# Mutating a minibinder against LIM domain only protein 3

A phenylalanine on a loop of LIM domain only protein 3 offers its aromatic ring to a binder, near a stretch of β-strand and a helix bearing two arginines. Our starting design is a 78-residue minibinder aimed at this surface. All structures and binding effects described here are computed, not measured.

Target: MLMEEEREAPSLNISSIQMLSVQPDTKPKGCAGCNRKIKDRYLLKALDKYWHEDCLKCACCDCRLGEVGSTLYTKANLILCRRDYLRLFGVTGNCAACSKLIPAFEMVMRAKDNVYHLDCFACQLCNQRFCVGDKFFLKNNMILCQTDYEEGLMKEGYAPQVR

Starting binder: QFFFFRMLYDDDDNPIWEGIAMSEEDMEKFLRLLQSGNWDKFKKFLSELGFSDKQKELMRKNFKLMRLQYEIYLKEHQ

Structure prediction before any mutation:
């Protein structure tokens, strides 16, 4: 019952880690991390290579991947734990206007939980950019200028409200 | 010019945005020092830019992440 429904297609970015015991009479394996022979009682097999337990580490946080779990993640020539893989390559942080990923080094605007390229932070109906001090409104996760926000309310049957 | 880091994370893995006002010259130095991997020099530069102790500690915890993010950015924009 293990479960035929739990078999997933292999992910190109996910690989398994196996811990193996070293047989006393076998030729020592070379470590892919340090290029020295593994003489320890146990070793790890991952990425079709052999590793010391201390040599298979996340490139970002240096955690021992064989101790964290039975999988590792690879992308951009990095070997990573799941947490740091998601931090580097996760879909969070896309521009809420154009849906493209915003690299950490580009200038952005933020509204609530959304981020925007500077050039994308404008009214999404009229494309007017905002001056310092202008008000903007979020409606249905869209940035609107005051005029288009109020017109949208009228078209939806809401009366403009004076407060 | 502004330079923001939307990929920073606190101790609870919450994403944090930092607003940083920089001239183009300061941005170039920031990226050069980030690439160097020398935290002490990077921290000194952050102090010259007026970063608070809280901001510097957040940057310290995310220093390796920021370096990897920049390396990935450079590879994608070759």
């Amino acid at each position: 019952m293990l479960m035929e429904e739990e078999r997933e297609a292999p992910s190109l970015n996910i690989s398994s880690i196996q811990m193996l015991s070293v047989q006393p009479d076998t030729k020592p394996k070379g470590c892919a991390g340090c290029n020295r022979k593994i003489k320890d009682r146990y070793l790890l097999k991952a990425l079709d290579k052999y590793w010391h337990e201390d040599c298979l580490k996340c490139a970002c946080c240096d955690c021992r991947l064989g101790e964290v779990g039975s999988t590792l993640y690879t992308k951009a020539n990095l070997i990573l734990c799941r947490r740091d893989y998601l931090r580097l390559f996760g879909v969070t942080g896309n521009c809420a206007a154009c849906s493209k990923l915003i690299p950490a080094f580009e200038m952005v605007m933020r509204a609530k939980d959304n981020v925007y390229h500077l050039d994308c932070f404008a009214c999404q109906l009229c494309n007017q950019r905002f001056c310092v001090g202008d008000k903007f409104f979020l409606k249905n996760n869209m940035i609107l200028c005051q005029t288009d926000y109020e017109e949208g309310l009228m078209k939806e049957g809401y009366a403009p409200q004076v407060r | 010019q502004f330079f923001f880091f939307r990929m920073l994370y606190d101790d609870d893995d919450n994403p944090i945005w930092e607003g940083i006002a920089m001239s183009e010259e300061d941005m170039e130095k920031f990226l050069r020092l980030l690439q160097s991997g020398n935290w002490d020099k990077f921290k000194k530069f952050l102090s010259e830019l007026g970063f608070s102790d809280k901001q510097k500690e957040l940057m310290r915890k995310n220093f390796k992440l920021m370096r990897l993010q920049y390396e990935i950015y450079l590879k994608e924009h070759q």

The phenylalanine is the target's Phe105, which initially meets binder residues Leu31, Leu34, Gln69 and Tyr70. The binder's third helix also lies across the target's Cys60, Leu78, Leu88 and Phe89, while its first two strands reach Arg83, Arg87 and the region around Val108. Each mutant is made from, and compared with, the parent, meaning the best design so far.

## 1. Leu65→Gly

Leu65→Gly is a large predicted loss for binding. In the parent, this third-helix leucine rests against the target's Cys60, Arg87 and Leu88, whereas the mutant has no reliable bound arrangement. Glycine removes the hydrophobic side chain and tends to destabilize helices, and either effect could contribute. The starting design remains the parent.

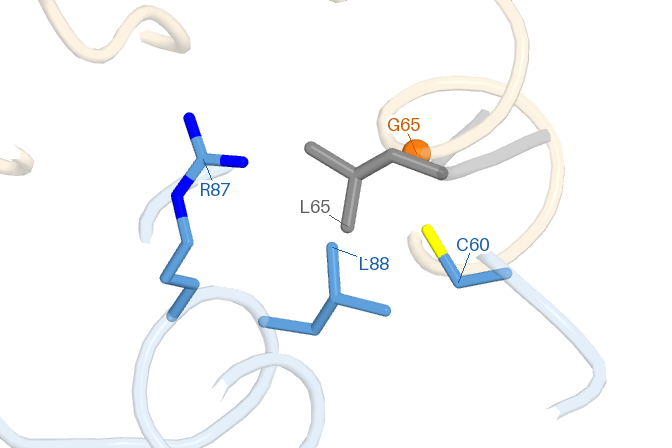
Leu65→Gly beside Cys60, Arg87 and Leu88, with the old side chain in gray, the new one in orange and target residues in blue. The close-ups each come from a single predicted structure, whose polar contacts are dashed; the text goes by what most predictions agree on, which may be fewer bonds.

## 2. Arg6→Tyr and Gln69→Met

The Arg6→Tyr, Gln69→Met variant loses predicted affinity. Arg6, on the binder's first strand, has no consistent target contact beforehand, while Gln69, on the third helix, touches the target's Ala104 and Phe105. The mutant cannot be placed with confidence, and the loss cannot be assigned to either mutation. Both are dropped.

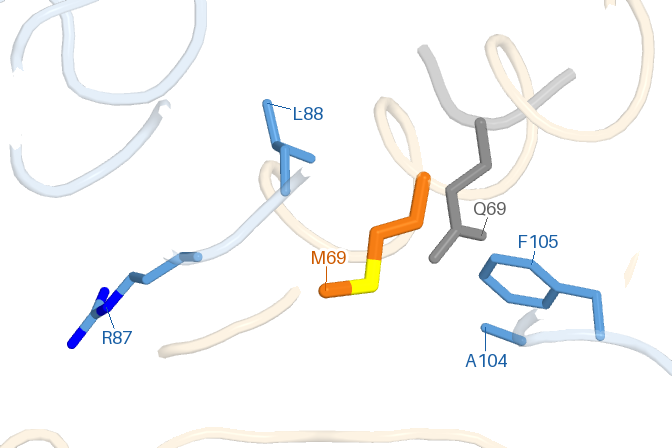
Gln69→Met with the target's Arg87, Leu88, Ala104 and Phe105.

## 3. Leu65→Trp

The Leu65→Trp variant is built from the parent and is predicted to be much the weaker binder. Leucine's contacts with the target's Cys60, Arg87 and Leu88 give way to an uncertain binding mode. Since glycine also fares badly, the spot probably needs a particular size and shape. Leucine stays.

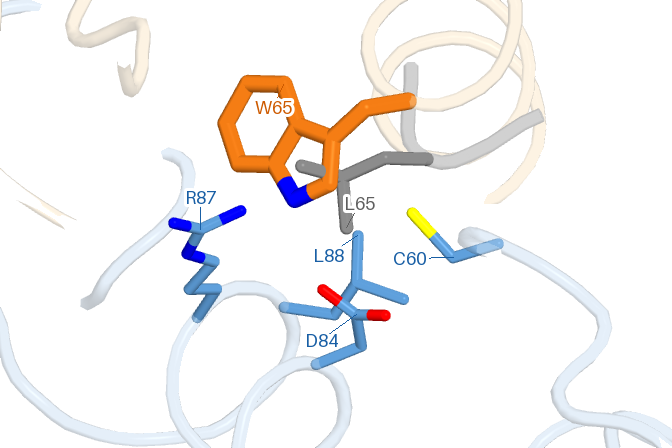
Leu65→Trp among the target's Cys60, Asp84, Arg87 and Leu88.

## 4. Asp13→Tyr and Lys64→Phe

Introducing Asp13→Tyr and Lys64→Phe sharply decreases the computed affinity. In the parent, second-strand Asp13 touches the target's Arg83 and forms a salt bridge with Arg87, and third-helix Lys64 leans on the target's Cys60. No dependable complex emerges for the mutant. Losing a negative charge beside two arginines is a plausible cost, but this pair does not isolate it. Neither mutation is kept.

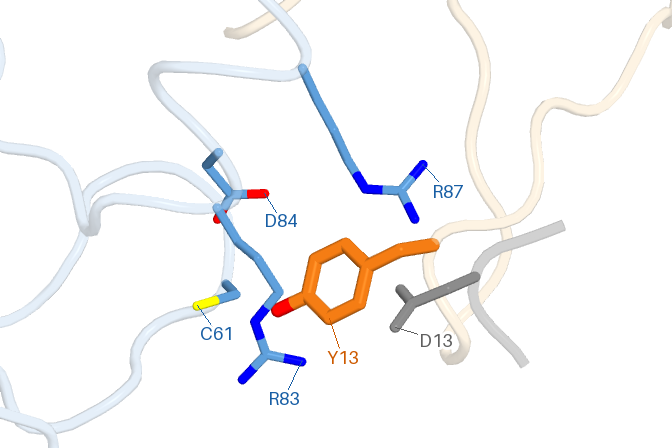
Asp13→Tyr near the target's Cys61, Arg83, Asp84 and Arg87.

## 5. Phe2→Gly

With Phe2→Gly, the mutant is predicted to outperform the parent. The phenylalanine, in the binder's N-terminal loop, has no lasting target contact, and glycine only grazes the target's Val132. Elsewhere, binder Arg6 gains a hydrogen bond to the backbone of the target's Phe105 and a contact with Met107, and binder Tyr73 meets the target's Glu106. Removing an unused ring may let the neighbouring strand settle better. This mutant becomes the parent.

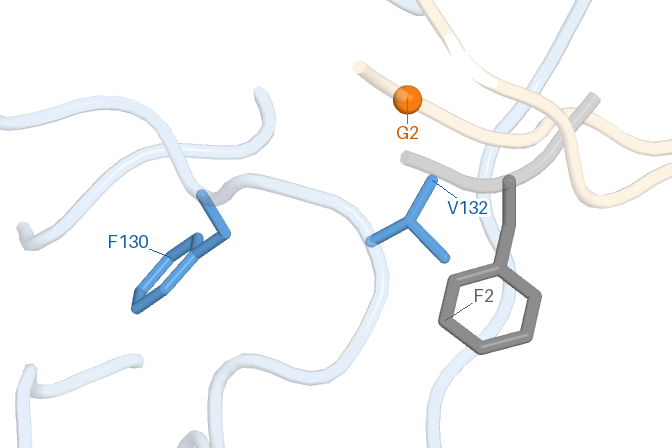
Phe2→Gly near the target's Phe130 and Val132, with the old binder overlaid on the new pose.

## 6. Ala21→Glu

Ala21→Glu is a modelled loss for binding. Neither side chain at this binder loop position holds a contact with the target, yet the binder shifts. Its Leu31, Leu34 and Tyr70 move onto the target's Phe105, but its Phe5 loses a backbone hydrogen bond with Val108 and a contact with Arg110, and its Arg6 loses the bond to Phe105. The first-strand contacts seem to be worth more than the added packing. Alanine stays.

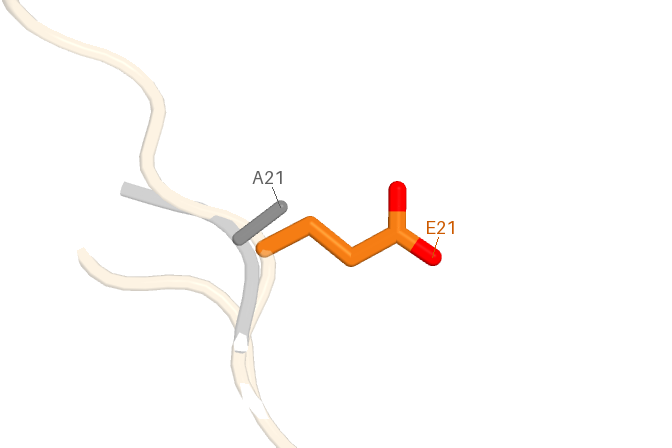
Ala21→Glu, with the old binder overlaid on the new pose and no target residue near enough to draw.

## 7. Leu65→Met

The Leu65→Met variant loses much of its predicted affinity. Methionine touches the same target residues as leucine, Cys60, Arg87 and Leu88, and binder Ile72 even adds a contact with the target's Leu78. The contacts do not explain the loss, though a flexible, unbranched chain may fill the space less snugly. The parent stands.

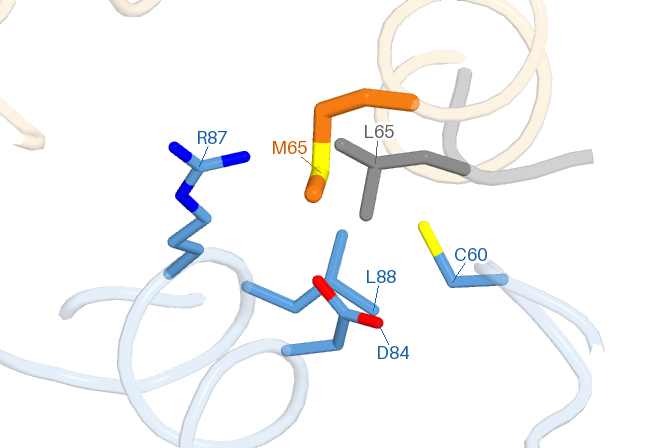
Leu65→Met with the target's Cys60, Asp84, Arg87 and Leu88.

## 8. Leu65→Phe

Built from the same parent, the Leu65→Phe variant is expected to bind far more weakly. The ring keeps leucine's three partners, but the surroundings rearrange. Binder Lys64 trades the target's Cys60 for a salt bridge with Asp62, and binder Ile72 and Lys75 reach the target's Leu78 and Ala76 backbone, respectively. Meanwhile, binder Phe4 leaves the target's Met107, and Arg6 loses its bond to Phe105. Taken together, the four replacements suggest that leucine's shape matters beyond its hydrophobicity, and it is retained.

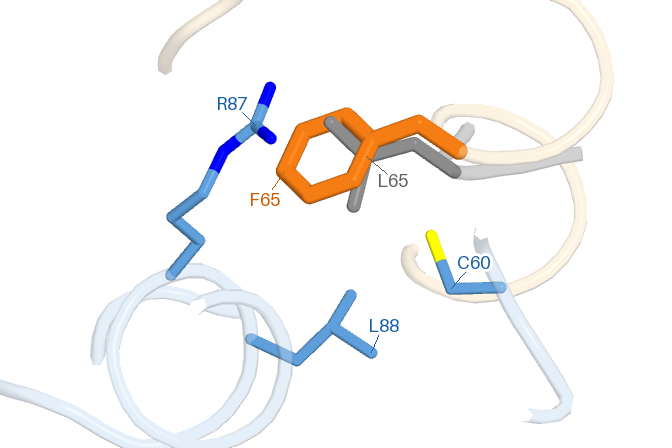
Leu65→Phe against the target's Cys60, Arg87 and Leu88.

## 9. Tyr73→His

Introducing Tyr73→His greatly lowers the modelled affinity. The third-helix tyrosine lies against the target's Glu106 and Met107, whereas the smaller histidine only brushes Phe105 and Glu106. The binder's first strand also slips, with Phe4 replacing Phe5 as the backbone partner of the target's Val108, and Phe5 leaving Arg110. Tyrosine's reach may help hold this arrangement together, and it stays.

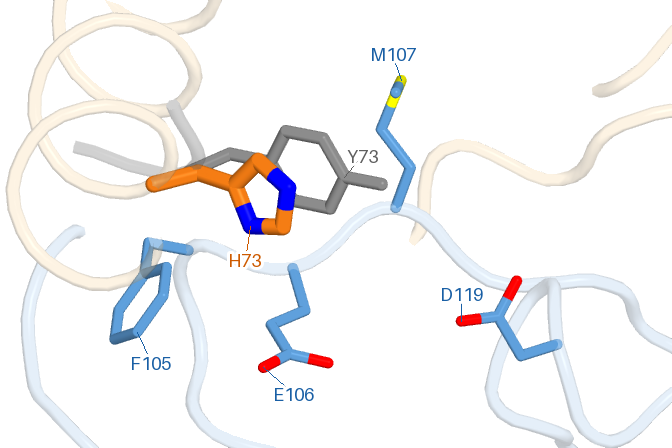
Tyr73→His beside the target's Phe105, Glu106, Met107 and Asp119.

## 10. Phe5→Tyr

Carrying Phe5→Tyr, the mutant surpasses the parent in predicted binding. Both residues make a backbone hydrogen bond from the binder's first strand to the target's Val108, and both lie against Arg110. The unchanged contacts leave the gain unexplained, although a hydroxyl-bearing ring may suit the polar surroundings of an arginine. Tyr5 is carried forward.

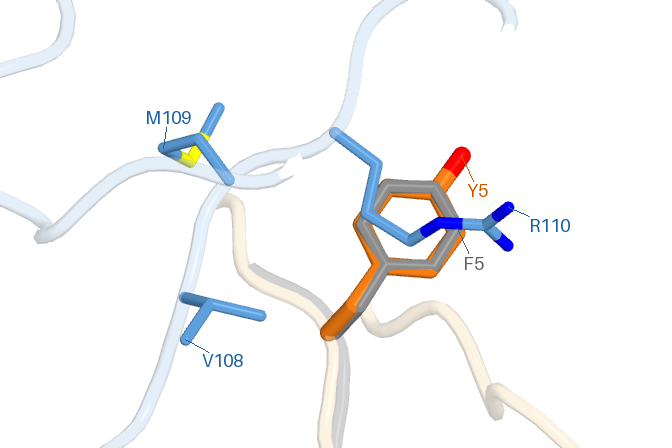
Phe5→Tyr alongside the target's Val108, Met109 and Arg110.

## 11. Lys64→Tyr

Lys64→Tyr is a heavy loss for computed binding. Lysine touches the target's Cys60, but with tyrosine the binder's placement becomes uncertain. A rigid ring may fit poorly where a flexible chain can bend aside, so Lys64→Phe could also have contributed to the loss in mutant 4. Lysine is kept.

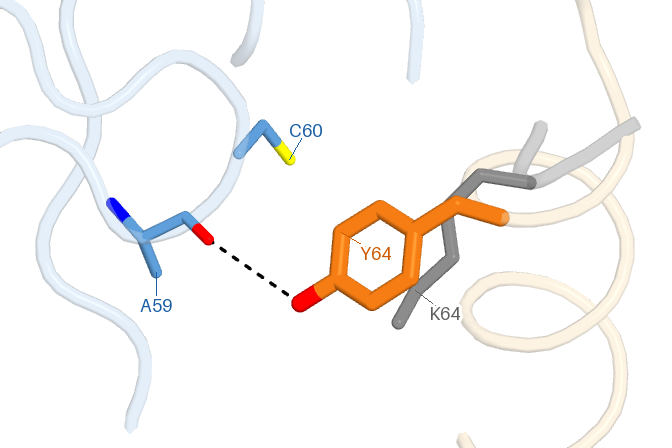
Lys64→Tyr next to the target's Ala59 and Cys60.

## 12. Tyr73→Ile

The Tyr73→Ile variant suffers a steep fall in predicted affinity. Isoleucine meets the target's Phe105 instead of Glu106 and Met107, and binder His77 loses its hydrogen bond to Glu106. Like histidine, it is shorter than tyrosine, which supports the idea that reach matters here. The parent is unchanged.

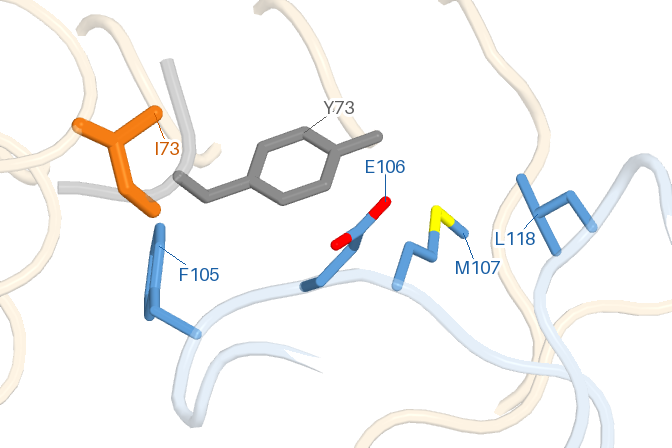
Tyr73→Ile with the target's Phe105, Glu106, Met107 and Leu118.

## 13. Gly2→Gln

The Gly2→Gln variant, made from the current parent, is predicted to be the stronger binder. Neither residue holds a steady target contact at this stage, so the interface offers no direct explanation. As glycine improves on phenylalanine and glutamine on glycine, this loop may prefer a polar side chain to a hydrophobic ring. Gln2 joins Tyr5 in the parent.

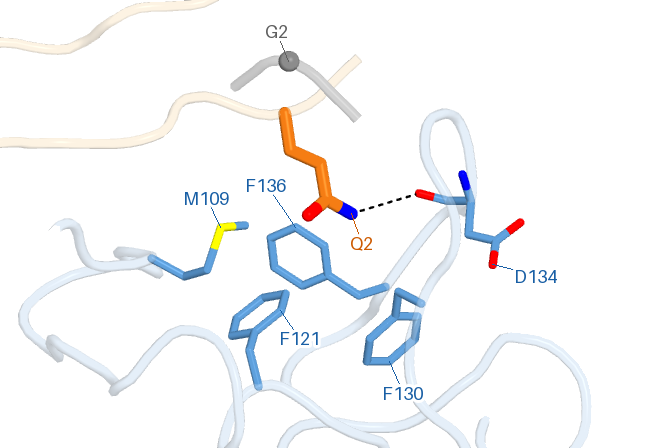
Gly2→Gln near the target's Met109, Phe121, Phe130, Asp134 and Phe136, with the old binder overlaid on the new pose.

## 14. Gln69→Lys

Introducing Gln69→Lys cuts the expected affinity severely. Lysine keeps glutamine's contact with the target's Phe105 and adds a hydrogen bond to the Ala104 backbone, but the binder shifts. Although its Ala21 reaches the target's Val132, its Ile72 leaves Phe105, and both Tyr73 and His77 lose Glu106. The new bond apparently cannot repay the loosening of the third helix. Glutamine stays.

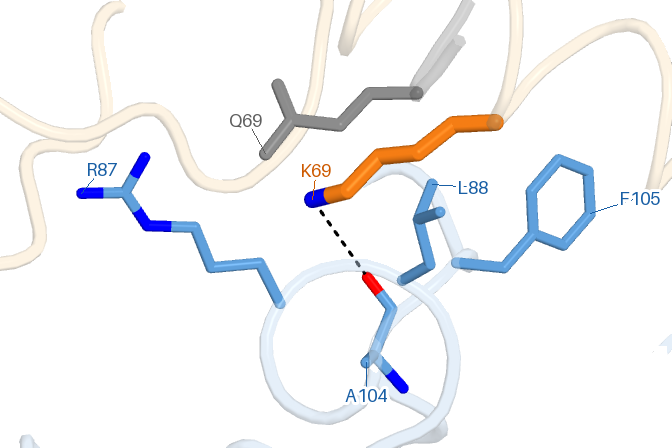
Gln69→Lys with the target's Arg87, Leu88, Ala104 and Phe105.

## 15. Tyr9→Lys and Ile72→Tyr

With Tyr9→Lys and Ile72→Tyr, the mutant is predicted to fall far short of the parent. On the binder's first strand, position 9 exchanges packing against the target's Arg87 for a backbone hydrogen bond to it. On the third helix, position 72 keeps the target's Phe89 and Phe105 but trades Leu88 for Ala76. Binder Asp13 loses its salt bridges to the target's Arg83 and Arg87, although binder Asp11 picks up Arg83.

A positive charge near arginines and a bulkier side chain in a hydrophobic patch could each be costly, and their effects cannot be separated. Both mutations are dropped.

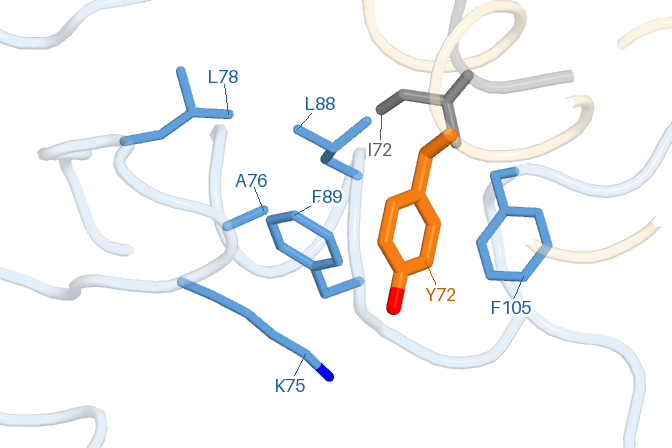
Ile72→Tyr among the target's Ala76, Leu78, Leu88, Phe89 and Phe105.

## 16. Phe3→Met and Phe4→Gln

Phe3→Met with Phe4→Gln is a predicted gain for binding. In the binder's N-terminal loop, Phe3 only skims the target's Met109, and methionine lightly touches Val108, Met109 and Arg110. On the first strand, position 4 moves from the target's Met107 to Leu118. More flexible side chains may settle better here, but neither mutation can be credited alone. Both are kept.

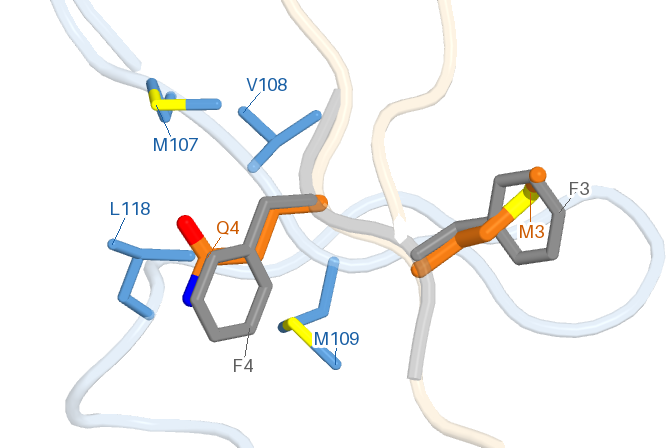
Phe3→Met and Phe4→Gln beside the target's Met107, Val108, Met109 and Leu118.

## The final design

Mutant 16 is the best design overall, with a confidently modelled interface and far better predicted binding than the start. It carries Phe2→Gln, Phe3→Met, Phe4→Gln and Phe5→Tyr. In this complex, Gln2 touches the target's Met109 and hydrogen-bonds to the Asp134 backbone.

Final binder: QQMQYRMLYDDDDNPIWEGIAMSEEDMEKFLRLLQSGNWDKFKKFLSELGFSDKQKELMRKNFKLMRLQYEIYLKEHQ

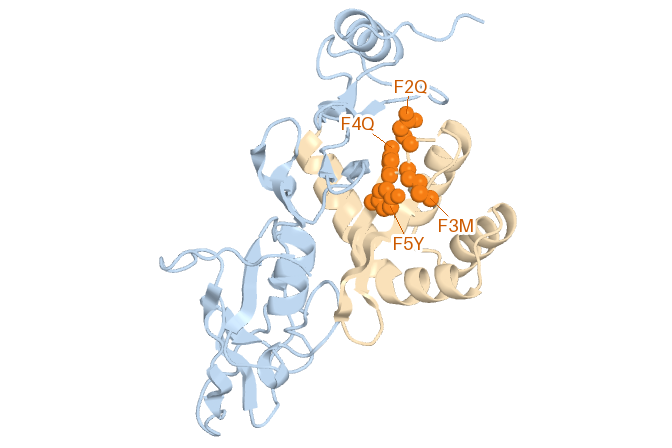
The final complex, with the target in pale blue, the binder in pale orange and side chains that differ from the start as orange spheres.

## What the target wants

The predictions favor a closely fitted third helix. Binder Leu65, Leu68 and Ile72 cover the target's Cys60, Leu78, Leu88 and Phe89, with leucine preferred over every replacement tried at 65. They also favor flexible Lys64 by the target's Cys60, neutral Gln69 on Phe105, and the long aromatic Tyr73 at Glu106, which binder His77 hydrogen-bonds.

On the binder's strands, the favored design pairs Tyr5 with the target's Val108 backbone and lays both Tyr5 and Trp17 against Arg110. Binder Tyr9 rests on the target's Arg87, and acidic Asp13 bridges Arg83 and Arg87, though neither is tested alone. At positions 2 to 4, polar or flexible side chains fare better than the original run of phenylalanines.

The predictions argue against resizing Leu65, putting a ring at 64, shortening Tyr73, or placing lysine at 69 or glutamate at 21. They also discourage gaining a new contact at the expense of the pairing with the target's Val108 or the hold on its Glu106.